# Fitting a minibinder to the helical face of a pyrophosphokinase

The surface this binder covers is mostly helical, with a few loops and a little strand at its edges. It is rich in lysine and arginine, with some hydrophobic side chains among them. It belongs to 2-amino-4-hydroxy-6-hydroxymethyldihydropteridine pyrophosphokinase, a folate pathway enzyme, here from Prevotellaceae.

Target sequence: MNTNTNIIIALGSNIEQESNMDYALELLRRLFGHISVTDKIWTEPMGMEVSADKFLNCIIVTESKHGYDQVYKAMKQIERKVGSYKSERRRGIVKIDIDILKFGKSIYHASDWERPYIQQLLKQVPVALLE

Starting binder, 90 residues: QLTLKDVLEEVIDAAKDYPNDDDDDLAGIPAPGEDGDQELSPEMQRRFQDIFIGHPPPLDPTPDDKRREREMRRKLAEMIKELRKLLKKQ

Computed backbone of the complex, before any changes:
Amino acid sequence: MNTNTNIIIALGSNIEQESNMDYALELLRRLFGHISVTDKIWTEPMGMEVSADKFLNCIIVTESKHGYDQVYKAMKQIERKVGSYKSERRRGIVKIDIDILKFGKSIYHASDWERPYIQQLLKQVPVALLE
Amino acid sequence: QLTLKDVLEEVIDAAKDYPNDDDDDLAGIPAPGEDGDQELSPEMQRRFQDIFIGHPPPLDPTPDDKRREREMRRKLAEMIKELRKLLKKQ
Repeated sequence: MNTNTNIIIALGSNIEQESNMDYALELLRRLFGHISVTDKIWTEPMGMEVSADKFLNCIIVTESKHGYDQVYKAMKQIERKVGSYKSERRRGIVKIDIDILKFGKSIYHASDWERPYIQQLLKQVPVALLE
Repeated sequence: QLTLKDVLEEVIDAAKDYPNDDDDDLAGIPAPGEDGDQELSPEMQRRFQDIFIGHPPPLDPTPDDKRREREMRRKLAEMIKELRKLLKKQ
């Protein structure tokens, strides 16, 4: 019997995008063991107060027996290790953002779910996990 | 370029993710005000970035992983202490 919780995570980067994304994905694979990764797509920046470069985005799907708080803390630590800080985001620089969109049945970042690029990437996620 | 208030915000946020019995080191930190806009020295910026060097702790940490986490939390506390000194010199 599988007691793991399914997790959907969004990643975005707008500087050194391919290397920062690949590094974050490497760290996530080490953390979870196995992840399923969508295609990476380029998008225009949204919700930034200053001019910012294009984003590279993807979604990953994974599972874990651990609770939301422990997984969230690990995501924050990966962001810090890549070198992504809130002050840089205010200046339009996002080395990496890692956001939990869904943890089991719980939805996070609800407004992001309606964004076109999120919907495009979610088409690559098994429908059973979106319920 | 990182300012004092930028780094202070980051180290406080990180310390909250790794609470310990001595969370008193987060108490009484003054608002940085205009002094928070000062740029940190290259040495202080390197020390800040070095706190996060290493792999993130695994979800099932070993005793060695827990020791590294405690060391990281200790370094965060030392950085907060140094930043408080810079605020007091103003």

Every structure and binding effect here is predicted from computer-built interfaces, not measured. Each round makes replacements in the binder and compares the result with the working design, the best so far.

## D6Y/D17Y/Y18N

In the binder's first helix, Asp6 forms salt bridges with the target's Arg90 and Arg91, and Asp17 with its Arg80. Tyr18, just past the helix, hydrogen-bonds to target Gln77.

This variant is predicted to bind much more weakly than the working design. It has no reliable modelled placement, plausibly because it gives up acids that complement a basic surface.

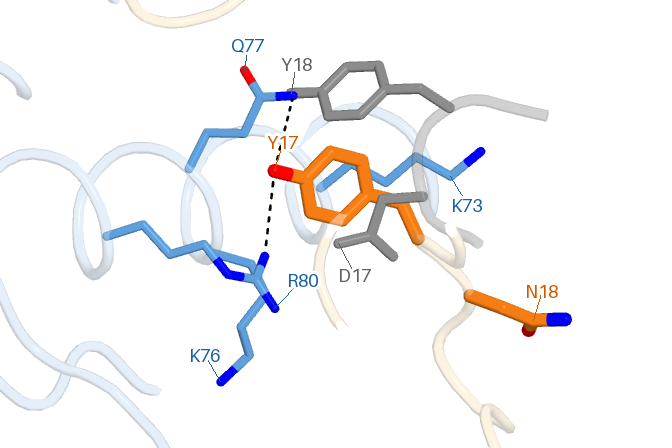
D17Y and Y18N near target Lys73, Gln77 and Arg80, with old side chains gray, new ones orange and target residues blue. Throughout, dashed lines are the polar contacts of just the one model drawn; the discussion ignores those that don't recur across predictions.

## Q1P/P57A/L59V

The binder's Gln1 grazes target Arg91. In the loop after the second helix, Pro57 rests on target Gln77, while Leu59 nestles among the target's Leu31, Phe32, His66 and Gln70.

If I had to sum up the prediction, it would be much worse. The binding position becomes uncertain. Valine may underfill the pocket, and alanine may loosen the loop.

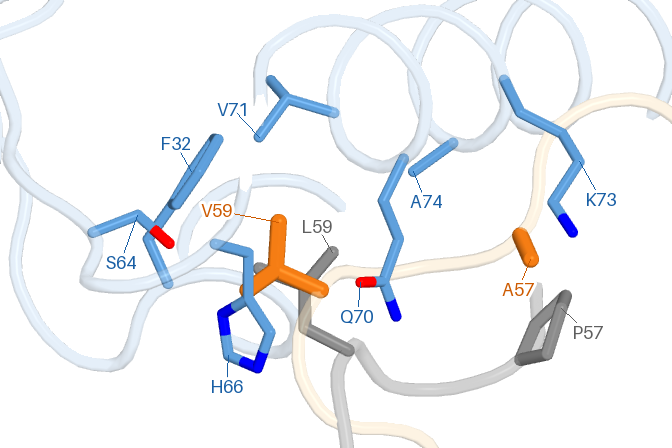
L59V and P57A, overlaid on the earlier pose, near target Phe32, His66 and Gln70.

## F48E/F52Y/L59F

The second helix lays Phe48 against target Tyr85 and Phe52 against target Arg80. Binder Leu59 occupies its pocket.

With these replacements in the sequence, predicted affinity is far lower, and no dependable pose emerges. A charge at 48 or a rigid ring at 59 could spoil hydrophobic packing, but the effects can't be separated.

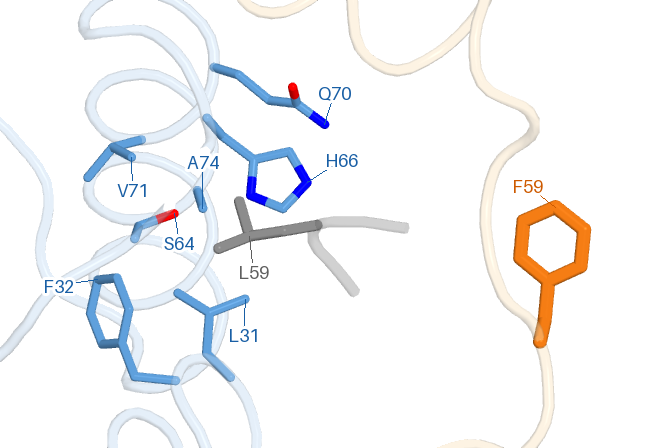
L59F, overlaid on the earlier pose, near target Leu31, Phe32 and His66.

## F48V/M72S

Binder Phe48 leans on target Tyr85, and Met72, in the third helix, brushes target Gln77.

The variant is expected to bind much more weakly than the working design. Its placement is unresolved, though valine is probably too short to stand in for the ring.

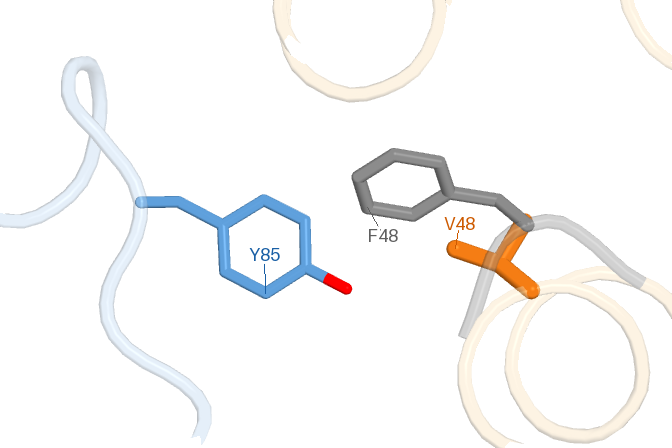
F48V beside target Tyr85.

## L2M/E10D/D60E

Binder Leu2 skims target Ser87. Glu10, in the first helix, touches target Tyr85 and hydrogen-bonds to the Lys86 backbone. Asp60, in the loop, forms a salt bridge with target Lys65 and a hydrogen bond with His66.

In a word, the forecast is worse. Met2 reaches target Glu88, Asp10 adds a hydrogen bond to Ser87, and Glu60 keeps its salt bridge but loses the His66 hydrogen bond. Side-chain length may matter even when charge is preserved.

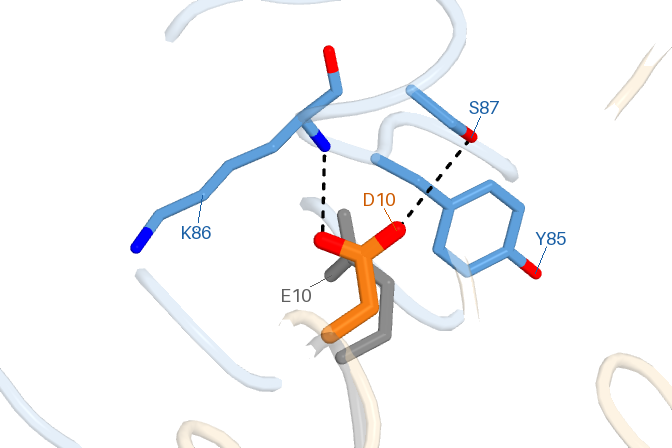
E10D near target Tyr85, Lys86 and Ser87.

## F48V/F52L

The binder's two phenylalanines cover target Tyr85 and Arg80, respectively.

Once both are replaced, computed affinity drops sharply. Val48 has no lasting contact, and Leu52 meets Tyr85 instead of Arg80. Both F48V variants fare badly, suggesting that position 48 needs more reach.

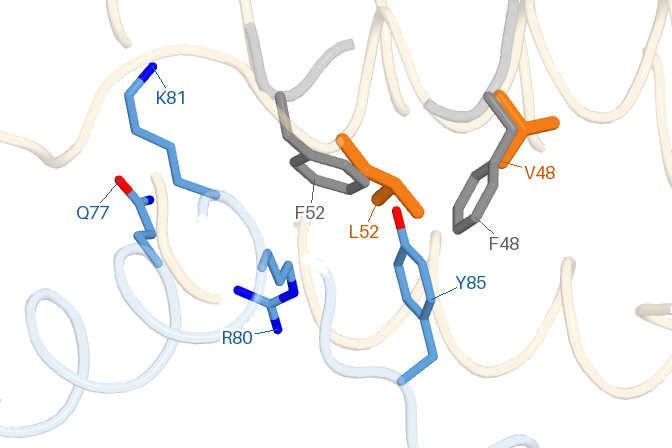
F52L and F48V near target Arg80 and Tyr85.

## E10A/P58L

Binder Glu10 holds the target's Lys86 backbone and touches Tyr85, while Pro58, in the loop, grazes target Leu31.

This variant is predicted to bind more weakly than the working design. Ala10 loses the hydrogen bond, Leu58 makes only glancing contacts, and binder Asp6 lets go of target Arg90. The first helix probably loses some of its grip.

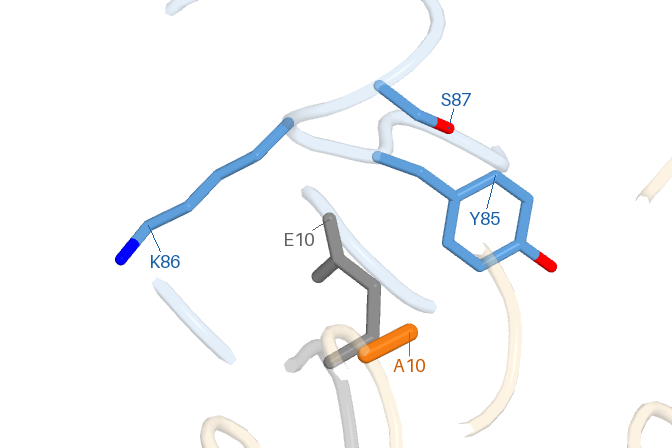
E10A near target Tyr85, Lys86 and Ser87.

## Q1S/P56E

Binder Gln1 lightly touches target Arg91. Pro56, in the loop, sits against the target's Leu27, Ile78 and Lys81.

My one-word summary of this prediction is better. Ser1 makes no steady contact, while Glu56 forms a salt bridge with target Arg30. The backbone hydrogen bond to target Lys81 passes from binder Gly54 to Ile53. The new charge pair is the likeliest explanation, though it isn't tested alone. Both replacements enter the working design.

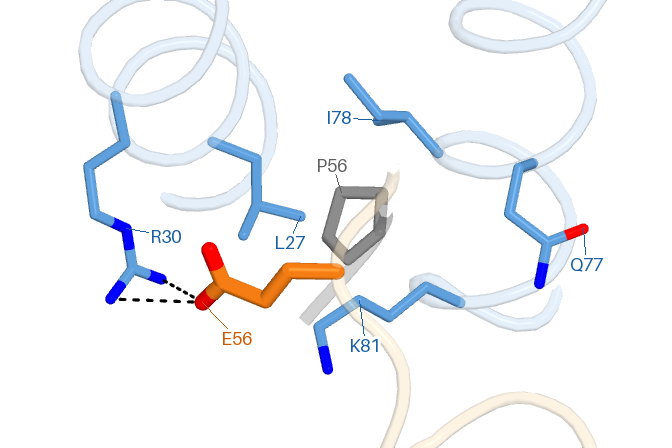
P56E near target Leu27, Arg30, Ile78 and Lys81.

## F52Y/I53Q/D60L

Binder Phe52 lies on target Arg80, the Ile53 backbone bonds to target Lys81, and Asp60 engages target Lys65 and His66.

With these in place, predicted affinity is much lower. The model cannot settle on a placement. Leucine cannot reproduce Asp60's polar bonds, which may contribute.

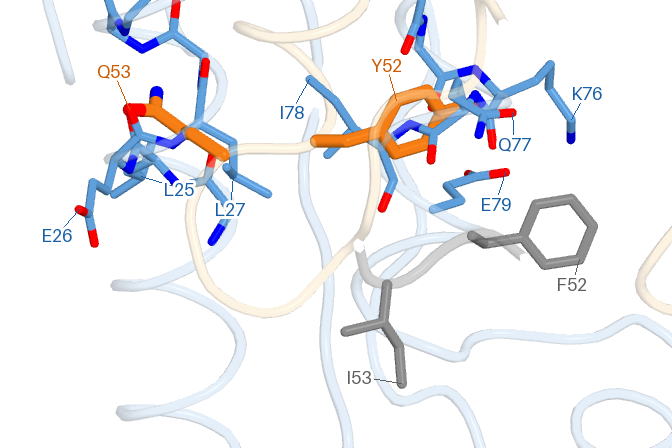
F52Y and I53Q, overlaid on the earlier pose, near target Leu27, Arg30, Gln77 and Ile78.

## S1G/E9N/F52M

Binder Ser1 has no regular partner. Glu9, in the first helix, touches target Lys86 and pairs with Arg90, and Phe52 covers target Arg80.

The expected binding is far weaker than the working design's. Gly1 and Asn9 stay clear of the target, while Met52 touches both Arg80 and Tyr85. Losing Glu9's salt bridge is a plausible cost.

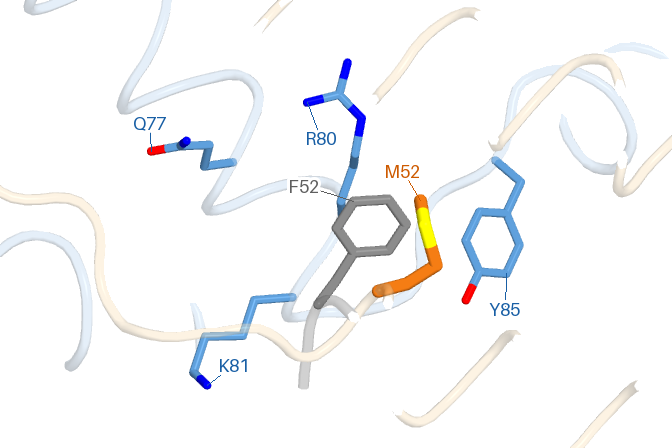
F52M near target Gln77, Arg80, Lys81 and Tyr85.

## A27S/F52M

Binder Ala27 sits in a loop with no consistent target contact, and Phe52 rests on target Arg80.

Summed up, the prediction is much worse. Ser27 also finds no partner, and Met52 again spans Arg80 and Tyr85. The contacts don't explain the drop.

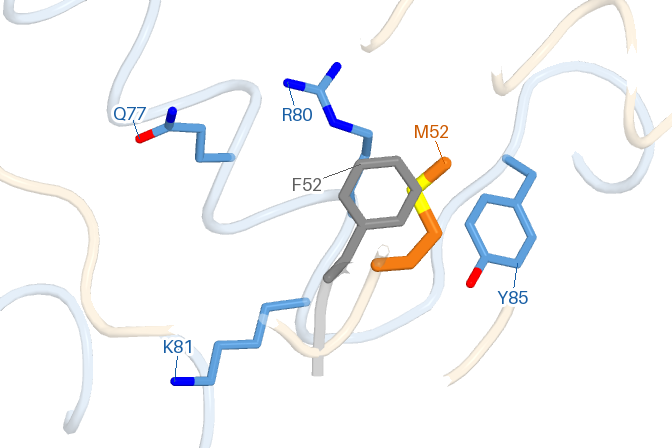
F52M beside target Arg80 and Tyr85.

## D13E/I53E/H55D

Asp13, in the binder's first helix, pairs with target Lys86. The Ile53 backbone bonds to target Lys81, and His55, in the loop, brushes Gln77 and Lys81.

Once these are in the sequence, modelled affinity is lower. Glu13 loses the salt bridge and only grazes Arg80. Glu53 and Asp55 bond to Lys81 through their backbones, without salt bridges. Extra acid seems of little use unless it lines up with a partner.

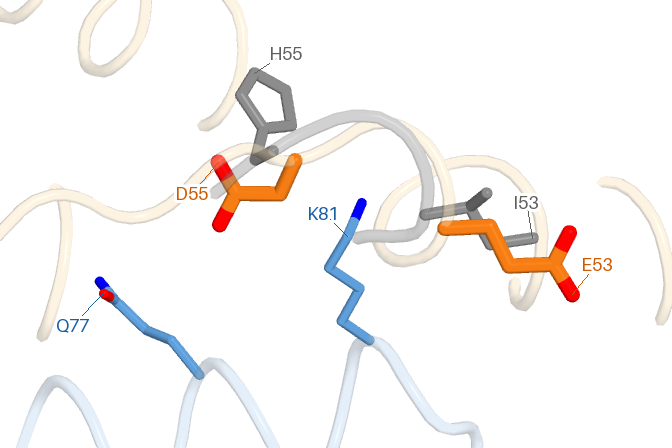
H55D and I53E near target Gln77 and Lys81.

## L59H/M72L

Binder Leu59 fills its pocket, here touching target Val71 too, and its backbone bonds to His66 and Gln70. Binder Met72 skims target Gln77.

This variant is expected to bind far more weakly than the working design. No trustworthy pose appears. Polar histidine is probably a poor match for the target's Leu31 and Phe32.

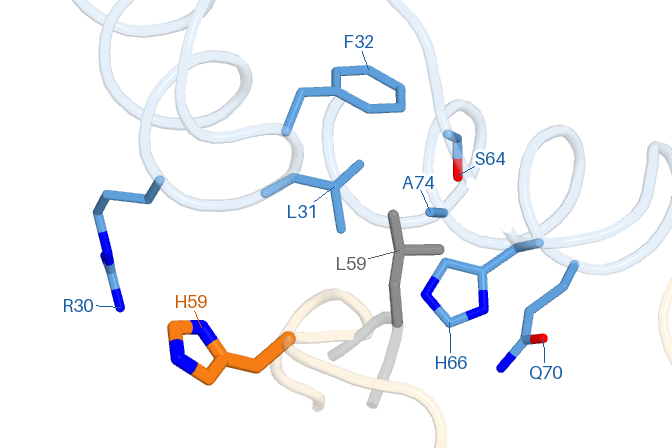
L59H near target Leu31, Phe32, His66 and Gln70.

## N20S/F52M/M72Y

Binder Asn20, in a loop, has no steady partner. Phe52 lies against target Arg80, and Met72 brushes target Gln77.

In a word, the computed verdict is better. Met52 stays on Arg80, this time without Tyr85, and neither Ser20 nor the binder's Tyr72 holds the target. The contacts offer no clear explanation. Given the earlier F52M variants, methionine's value seems to depend on the rest of the binder. All three replacements join the working design.

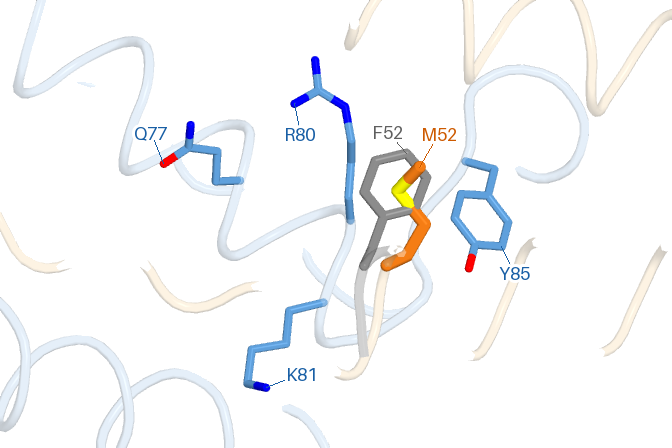
F52M with target Gln77, Arg80, Lys81 and Tyr85.

## H55Q/L59W

Binder His55 now rests on target Gln77, and Leu59 remains among the target's Leu31, Phe32, His66 and Gln70.

With this pair in place, predicted affinity falls steeply. Gln55 loses contact. Trp59 reaches target Val71 and Ala74 and hydrogen-bonds to the Leu31 backbone, but binder Glu56 loses Arg30, and Ile53 loses its hydrogen bond to target Lys81. The bulky ring may push the loop out of position.

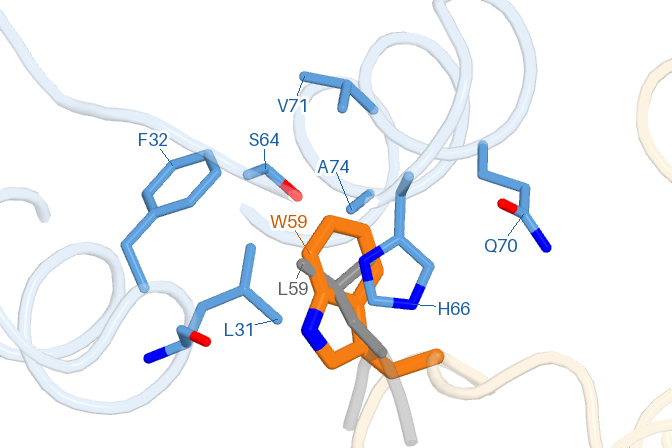
L59W near target Leu31, Phe32, Val71 and Ala74.

## L2V/D17W/E56V

Binder Leu2 now touches target Tyr85, Asp17 touches target Lys73, and Glu56 pairs with both target Arg30 and Lys81.

The variant is expected to bind much more weakly than the working design. Val2 loses contact, Trp17 lies against the target's Tyr72 and Lys73, and Val56 against its Ile78 and Lys81. The binder's salt bridges to Arg91 and Lys65 also vanish. The added packing apparently cannot make up for the lost charge pairs.

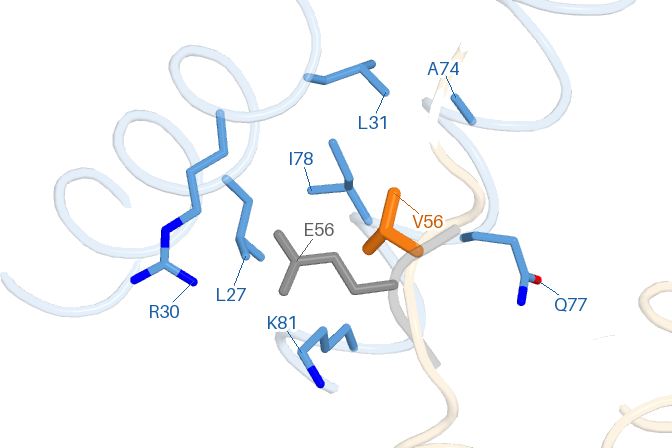
E56V near target Arg30, Ile78 and Lys81.

## D17I/F48W/G54S

Binder Asp17 touches target Lys73, Phe48 meets target Tyr85, and Gly54, ending the second helix, grazes target Lys81.

If I had to sum up this prediction, it would be far worse. Ile17 contacts target Lys73 and Lys76, Trp48 keeps Tyr85, and Ser54 brushes Gln77. Binder Asp13 and Ala14 lose target Arg80, and Ile53 loses its bond to Lys81, so the larger side chains may shift both helices.

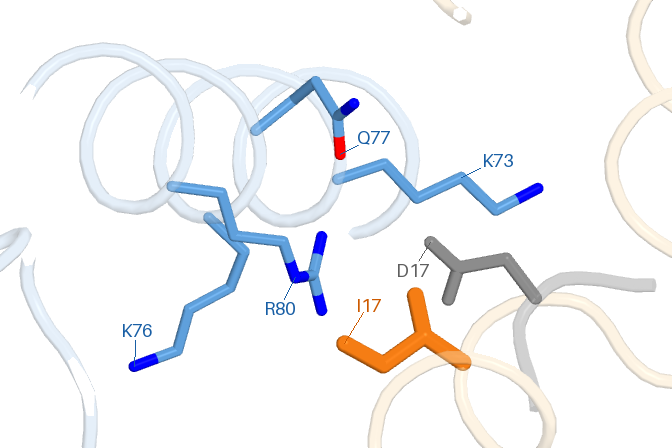
D17I near target Lys73, Lys76, Gln77 and Arg80.

## The resulting design

The best design overall carries Q1S/N20S/F52M/P56E/M72Y. It is predicted to bind far better than the start, with a confidently modelled interface.

Final sequence: SLTLKDVLEEVIDAAKDYPSDDDDDLAGIPAPGEDGDQELSPEMQRRFQDIMIGHEPPLDPTPDDKRREREYRRKLAEMIKELRKLLKKQ

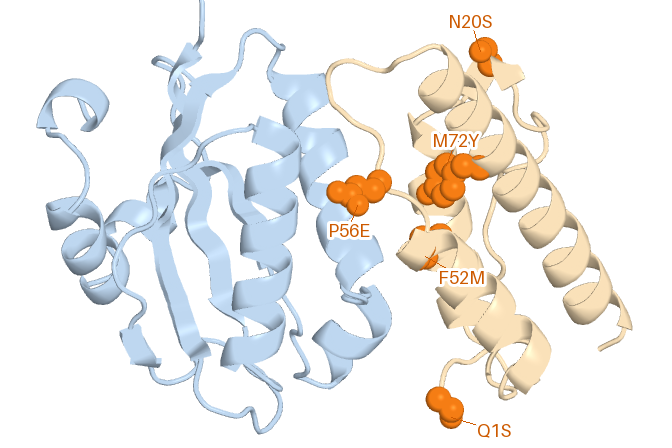
The whole final complex, with the target pale blue, the binder pale orange and side chains that differ from the start as orange spheres.

## What this target wants

The predictions favor well-placed acids, although every replacement here is tested in combination with others. On the binder's first helix, Asp6 and Glu9 serve the target's Arg90/Arg91 patch, Glu10 holds its Lys86 backbone, and Asp13 pairs with its Arg80 and Lys86. Asp17 is best kept beside target Lys73. In the loop, binder Glu56 pairs with target Arg30 and Lys81, and binder Asp60 with target Lys65 and His66.

The hydrophobic positions appear to need the right size: leucine at binder position 59 for the target's Leu31/Phe32 pocket, and phenylalanine at 48 against target Tyr85. Position 52 needs a nonpolar side chain over target Arg80, either phenylalanine or, alongside N20S/M72Y, methionine.

The models argue against trading these acids for hydrophobic residues, changing their length, adding acids without a partner, or putting anything smaller, bulkier or more polar at 48 and 59.